The target was an LLM class flavin-dependent oxidoreductase from Actinomycetes.

Target sequence: MRPFRFGVALVAPGSRAEWMDKCRKAEDLGYDVVGVVDHLGRVAPVPALLLAAEATERVRLNTYVLNASFHNPVLLARDLAGLDQFTGGRLEVGIGAGYVRAEFEAAGIEWGTPGQRFDRVVRAVTELERAHEPRPPLLLGGRGDRMLTFAAEHADTIAFTGTAPGAAEGRLALAGPAARAPPGGRG

Starting nanobody, numbered sequentially along the chain: QVQLQESGGGLVQAGGSLRLSCAASGRTSGVDLMGWFRQAPGTEREFVAAIWVDNGGAYYADSVKGRFTISIDKAKNTVYLQMNSLKPEDTAVYYCAAIELRGPDSATDYWGQGTQVTVSS

Predicted structure:
Amino acid sequence: MRPFRFGVALVAPGSRAEWMDKCRKAEDLGYDVVGVVDHLGRVAPVPALLLAAEATERVRLNTYVLNASFHNPVLLARDLAGLDQFTGGRLEVGIGAGYVRAEFEAAGIEWGTPGQRFDRVVRAVTELERAHEPRPPLLLGGRGDRMLTFAAEHADTIAFTGTAPGAAEGRLALAGPAARAPPGGRG
Amino acid sequence: QVQLQESGGGLVQAGGSLRLSCAASGRTSGVDLMGWFRQAPGTEREFVAAIWVDNGGAYYADSVKGRFTISIDKAKNTVYLQMNSLKPEDTAVYYCAAIELRGPDSATDYWGQGTQVTVSS
Repeated sequence: MRPFRFGVALVAPGSRAEWMDKCRKAEDLGYDVVGVVDHLGRVAPVPALLLAAEATERVRLNTYVLNASFHNPVLLARDLAGLDQFTGGRLEVGIGAGYVRAEFEAAGIEWGTPGQRFDRVVRAVTELERAHEPRPPLLLGGRGDRMLTFAAEHADTIAFTGTAPGAAEGRLALAGPAARAPPGGRG
Repeated sequence: QVQLQESGGGLVQAGGSLRLSCAASGRTSGVDLMGWFRQAPGTEREFVAAIWVDNGGAYYADSVKGRFTISIDKAKNTVYLQMNSLKPEDTAVYYCAAIELRGPDSATDYWGQGTQVTVSS
């Protein structure tokens, strides 16, 4: 039986010191994973996770979850490679299709159809797989049949989120597909 | 659930100002993002402005940047839209929205009934 890992999805506060202390406290409390959300008006995952890595020793660092539509897939893969390198291989990558239309409109990004948003996830994962060997552990967000099929073929981790009133933050339970261990121990 | 009540709409001359209010009631503790959308006759509803409840981070549609300001009074669960330098093109029904994030890939949206803003030339 594969054990669950427990994580926390966090929003970085405005100060560097507060953010680093928050990350350190999450590690000290025994969380396995610190995740950072990807929403307009929030500190983005890459800078927040670089600081999280500096503040912590062991905790896994997760982009939870990147909105595939926010990023050029080739440039995203480059940024994630750097993040994985500078975090000492503690990176895990979460990617989803995006689900807050207001953010797309504010950023000048076409909302598209559900299928088009799914295709952007496929492109992001494809470029990640081309750019990284070994690829960081992958988590996919989404609920449609196409996304679930794609996740069964490509994802390493499933996340379960508890609902927390009044915050984008929340506890996570993470499990890999049956019979697979999460990728880890990268140097 | 979350109920939203807009107020403050009306008729105004071009170049004028209006302030819209949206009072949220019910189970508001789960609301992460609040915002304004608008719909003119014969068009689709379009984004205007949004604000994160927890830290006040705000963002705007290009068409209103520099003229509109969104703000929140967390104690009153009320979101405001200050609309300055109004143009006839701003004429629309303005809808308040509240968004509850349910996980990494889903959200629940709540909508008000709308308030009419009419800008005469």

All structures and binding outcomes here are in silico predictions from a model, not measurements.

Round 1 mutated the binder's Trp52 to Ala in CDR2. The variant's predicted affinity decreased sharply. Trp52 had packed against the target's His39, Gly41 and Arg42 and hydrogen-bonded to the Leu40 backbone. With alanine, the model could not place the binder reliably, suggesting that this loop needed the indole's broad surface, its hydrogen bond, or both. The starting design remained the running best.

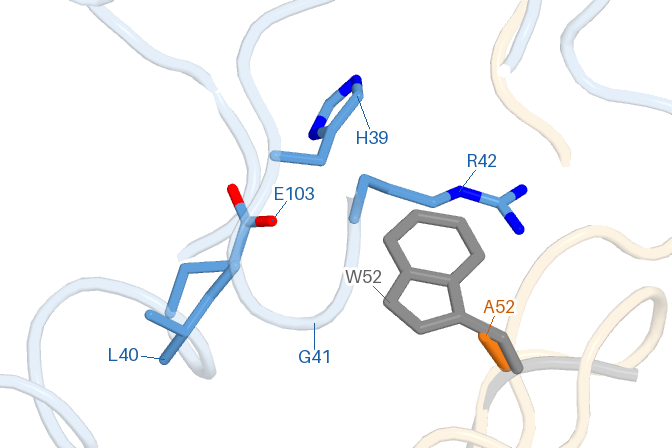
Trp52 to Ala, overlaid on the earlier pose near target residues His39 to Arg42, with the old side chain gray, the new one orange and the target's residues blue. Each close-up shows one of several predicted models, with close polar atoms joined by dashes; the description keeps to bonds found in a majority of the models.

In round 2, Ala107 to Thr in CDR3 raised predicted binding. Both side chains lay against the target's Tyr99. Elsewhere, the binder's Asn55 gained a hydrogen bond to target Arg42, while its Asp105 lost contact with Gly141 and a hydrogen bond to the Gly142 backbone. Threonine may have fitted the tyrosine ring better, but these mixed changes gave no clear explanation. This variant became the running best.

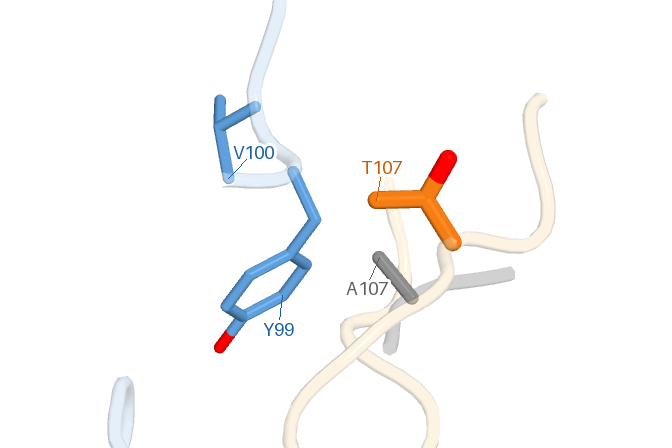
Ala107 to Thr beside the target's Tyr99 and Val100.

Round 3 changed the binder by Asn55 to Asp in CDR2, and predicted binding was enhanced. The hydrogen bond to the target's Arg42 became a salt bridge. Aspartate has nearly the shape of asparagine but carries a negative charge, and that attraction probably outweighed the binder's loss of packing between Trp52 and target Gly41. The mutation was carried forward.

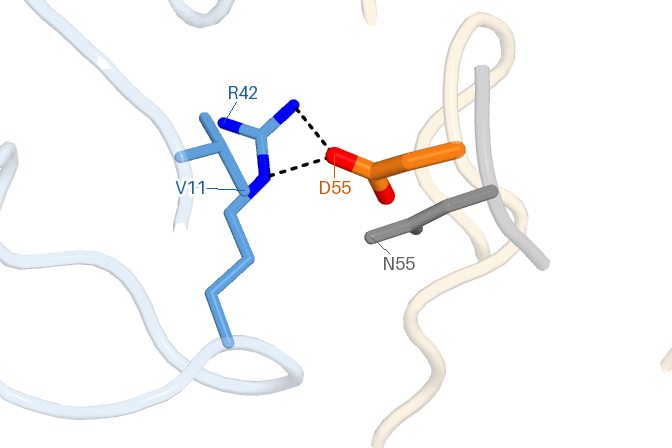
Asn55 to Asp with the target's Arg42 and Val11.

Round 4 tried Ala58 to Val in CDR2, and predicted affinity was maintained. Either residue only grazed the target's Gly41, so the added methyl groups apparently found little to cover. The binder's Leu101 lost its contact with target Gly166 at no evident cost. The running best was unchanged.

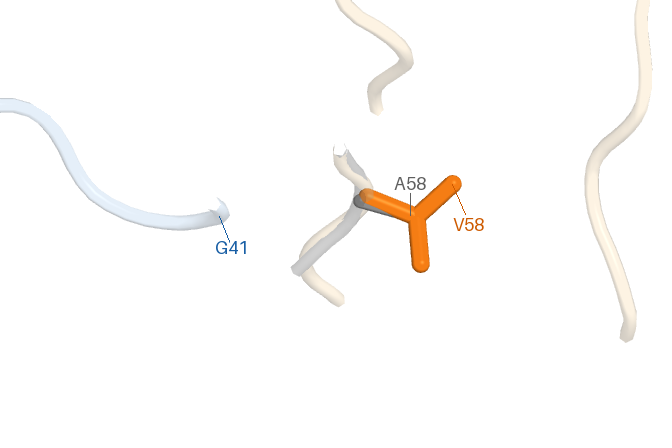
Ala58 to Val near the target's Gly41.

In round 5, Tyr59 to Ile in CDR2 greatly lowered modelled binding. Tyrosine had reached from the target's Leu40 to the helical residues Glu103 and Ala106, whereas isoleucine kept only Leu40. The binder's Asp105 gained packing on Gly142, and its Leu101 lost Gly166. The shorter, branched side chain seemed unable to span loop and helix as the ring had, and it was dropped.

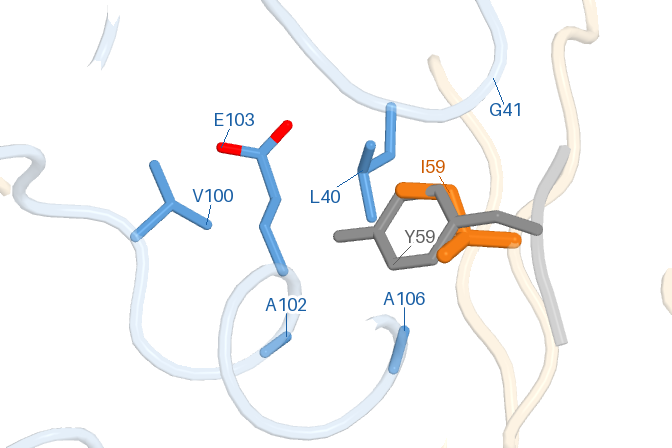
Tyr59 to Ile among the target's Leu40, Ala102, Glu103 and Ala106.

Round 6 combined Ala58 to Val with Pro104 to Leu in CDR3, and the computed result was enhanced binding. Val58 still only brushed the target's Gly41. Pro104 had rested on target Gly142 and Arg143, while leucine settled against Tyr64, Val65 and Gly141, a largely nonpolar patch suited to its side chain. The binder's Leu101 traded Gly166 for Val100, and its Asp105 gained packing on Gly142. Because Val58 alone had been neutral, leucine was the likelier cause, though it was never tried alone. Both mutations entered the running best.

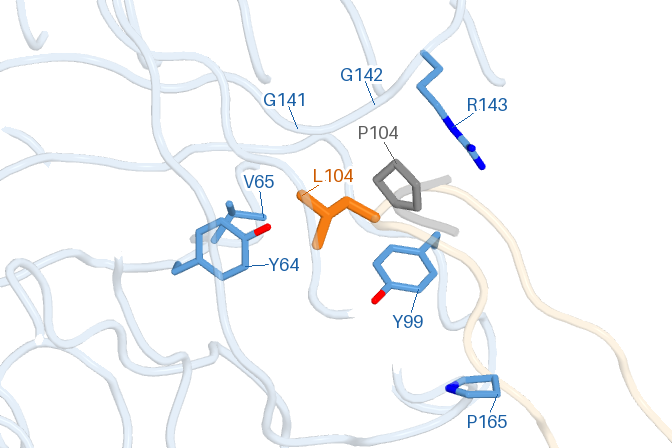
Pro104 to Leu with the target's Tyr64, Val65 and Gly141 to Arg143.

Round 7 mutated Leu33 to Ala in CDR1, and the variant held its predicted affinity. Leucine's faint contact with the target's Val100 disappeared, as did the packing of binder Leu101 on that residue, while Trp52 picked up target Ala167. These contacts appeared peripheral, and the running best stood.

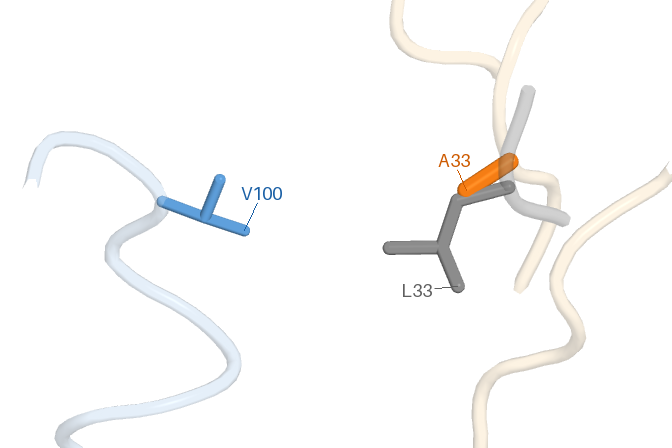
Leu33 to Ala near the target's Val100.

In round 8, Asp105 to Met in CDR3 lowered predicted binding steeply. Aspartate had packed on the target's Gly142 and held Arg143 through both a backbone hydrogen bond and a salt bridge. Methionine left no reliable pose, probably because its longer, uncharged side chain could not replace those polar interactions. Asp105 was retained.

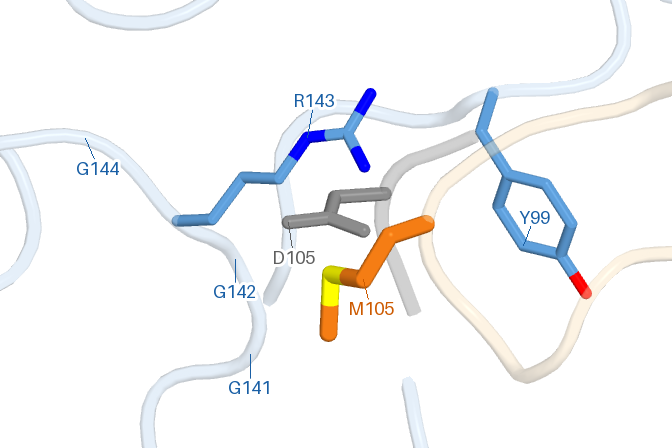
Asp105 to Met beside the target's Tyr99 and Gly141 to Gly144.

Round 9 changed CDR3 by Arg102 to Lys and Thr108 to Asp, with no net effect on predicted binding. The binder's Arg102 had skimmed target Arg143, and lysine skimmed both Arg143 and Tyr99. Neither residue at position 108 made lasting contact, though binder Trp52 gained packing on Ala167. Neither mutation was kept.

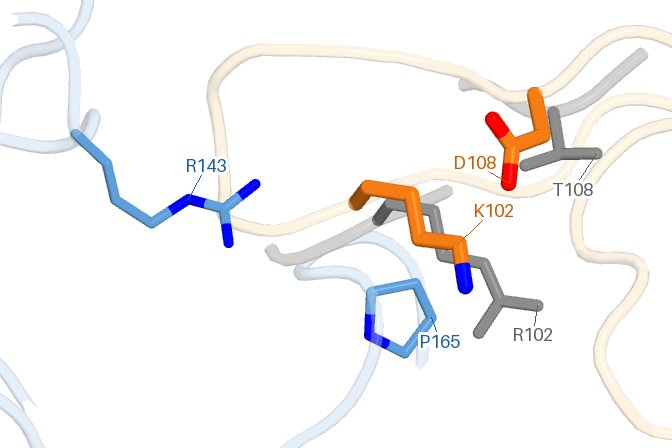
Arg102 to Lys and Thr108 to Asp, with the target's Arg143 and Pro165.

Round 10 tested Arg102 to Lys alone, and expected affinity was maintained. A light touch on the target's Arg143 gave way to an equally light one on Tyr99. The swap preserved the positive charge at a position that seemed to contribute little, and the running best stayed.

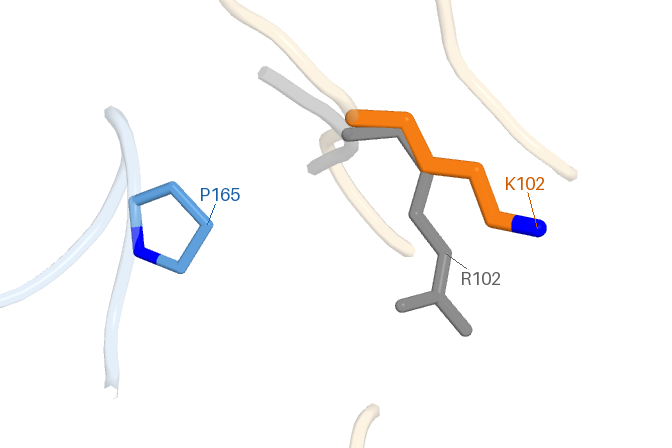
Arg102 to Lys near the target's Pro165.

In round 11, Asp105 to Ile greatly lowered computed binding. The binder had used this aspartate to engage the target's Gly142 and Arg143, and without it the model again found no dependable arrangement. Flexible methionine and branched isoleucine had now fared alike, pointing to the missing carboxylate more than to one awkward shape. The mutation was discarded.

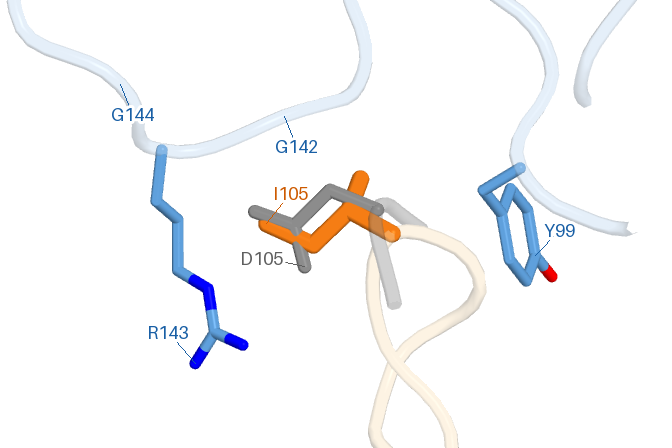
Asp105 to Ile, overlaid on the earlier pose beside the target's Tyr99, Gly142, Arg143 and Gly144.

Round 12 paired Val31 to Thr in CDR1 with Arg102 to Lys. No net effect on binding was predicted. Position 31 had no consistent target contact with either side chain, and lysine gave up arginine's marginal contact with target Arg143. Little appeared to be at stake at either site, and the running best was unchanged.

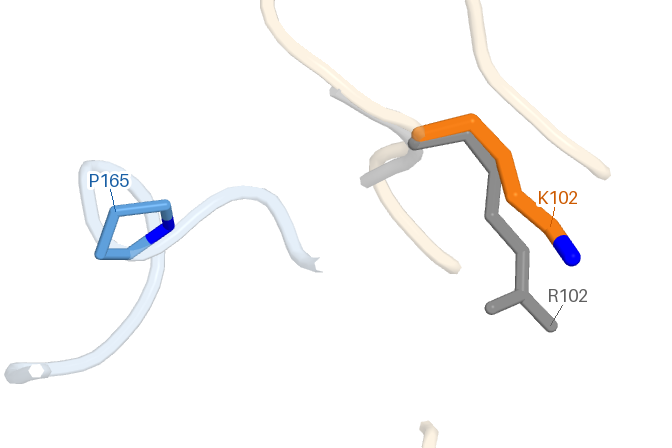
Arg102 to Lys with the target's Pro165.

Round 13 combined Leu33 to Ala with Thr108 to Asp, and predicted affinity stayed level. As in round 7, the binder's positions 33 and 101 both lost touch with target Val100, while position 108 remained outside the interface. This supported a minor role for the Val100 contacts. The pair was not carried forward.

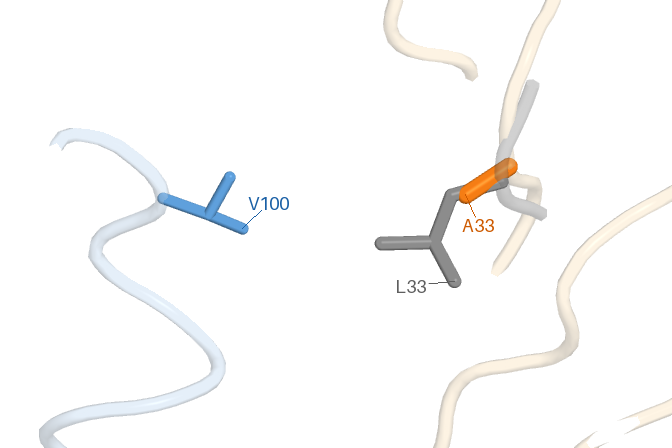
Leu33 to Ala beside the target's Val100.

In round 14, Thr108 to Asp alone kept modelled binding steady. Neither side chain engaged the target consistently, so the new charge presumably had no partner, unlike the aspartate introduced at binder position 55. The running best kept threonine.

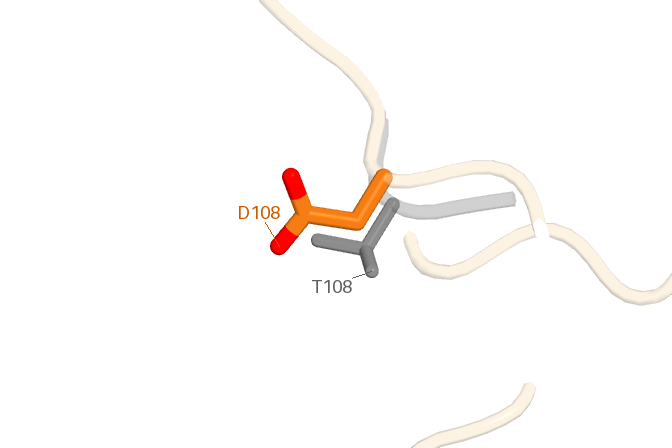
Thr108 to Asp, with no target residue close enough to be drawn.

Round 15 changed the binder by Val31 to Thr alone, and predicted binding was essentially unaffected. The mutation replaced a methyl group with a hydroxyl at a site that stayed clear of the target. Binder Trp52 gained packing on Ala167, again without apparent benefit, and the running best stood.

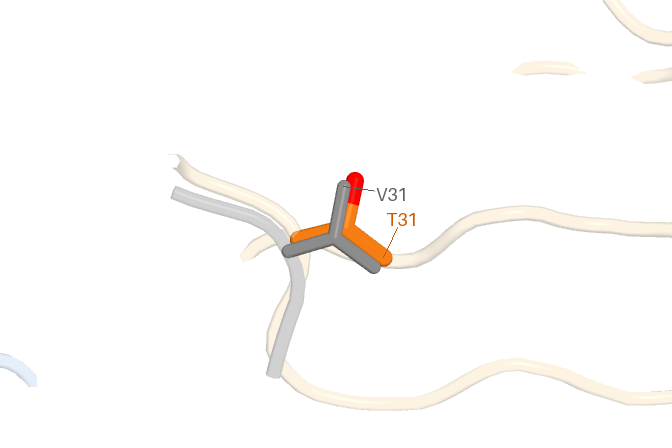
Val31 to Thr, with no target residue near enough to show.

Round 16 mutated Gly57 to Arg in CDR2, and predicted affinity fell sharply. Glycine had only grazed the target's Gly41. Arginine packed against it, but the binder shifted and its Tyr59 lost contact with target Glu103. Added bulk, a positive charge near target Arg42, or the loss of glycine's backbone freedom could each have contributed. The mutation was not kept.

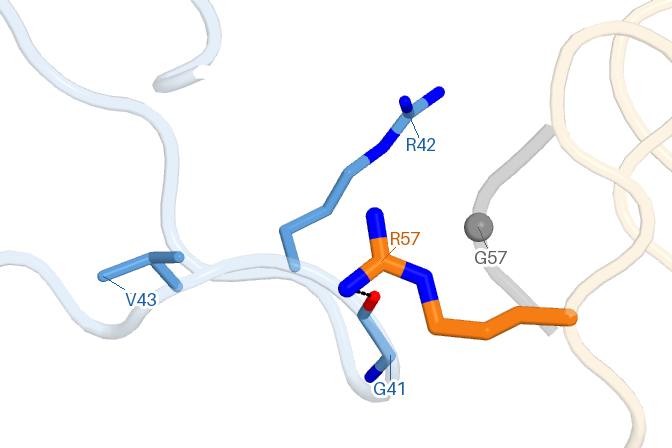
Gly57 to Arg beside the target's Gly41, Arg42 and Val43.

The best design overall came from round 6 and carried Asn55 to Asp, Ala58 to Val, Pro104 to Leu and Ala107 to Thr. It was predicted to bind far better than the starting nanobody, with a confidently modelled interface.

Final sequence: QVQLQESGGGLVQAGGSLRLSCAASGRTSGVDLMGWFRQAPGTEREFVAAIWVDDGGVYYADSVKGRFTISIDKAKNTVYLQMNSLKPEDTAVYYCAAIELRGLDSTTDYWGQGTQVTVSS

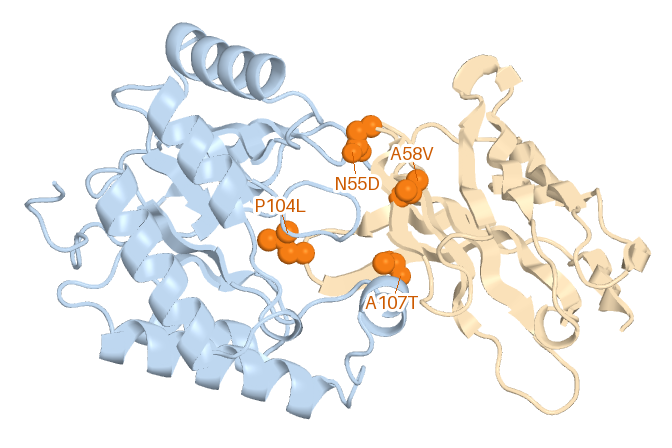
The whole final complex, with the target pale blue, the binder pale orange and the side chains that differ from the start as orange spheres.

The predictions favored two large aromatic side chains in the binder's CDR2: Trp52 against the target's His39 to Arg42 loop, and Tyr59 bridging Leu40 and the helix at Ala102, Glu103 and Ala106. They also favored acidic residues facing two target arginines, with Asp55 at Arg42 and Asp105 at Arg143. In CDR3, nonpolar Leu104 appeared to suit the target's Tyr64 and Val65, and threonine was preferred to alanine at position 107, beside target Tyr99.

Three binder residues that were never mutated completed the modelled interface. Framework Phe47 lay on the target helix and made a backbone hydrogen bond to Glu105, Leu101 covered Tyr99 and Val100, and Asp32 rested on Gly166.

Binder positions 31, 33, 58, 102 and 108 tolerated the mutations tried but offered no clear gain. The changes to avoid, according to the predictions, were shrinking Trp52, trading the Tyr59 ring for a shorter aliphatic side chain, making Asp105 hydrophobic, and placing a large, positively charged residue at Gly57.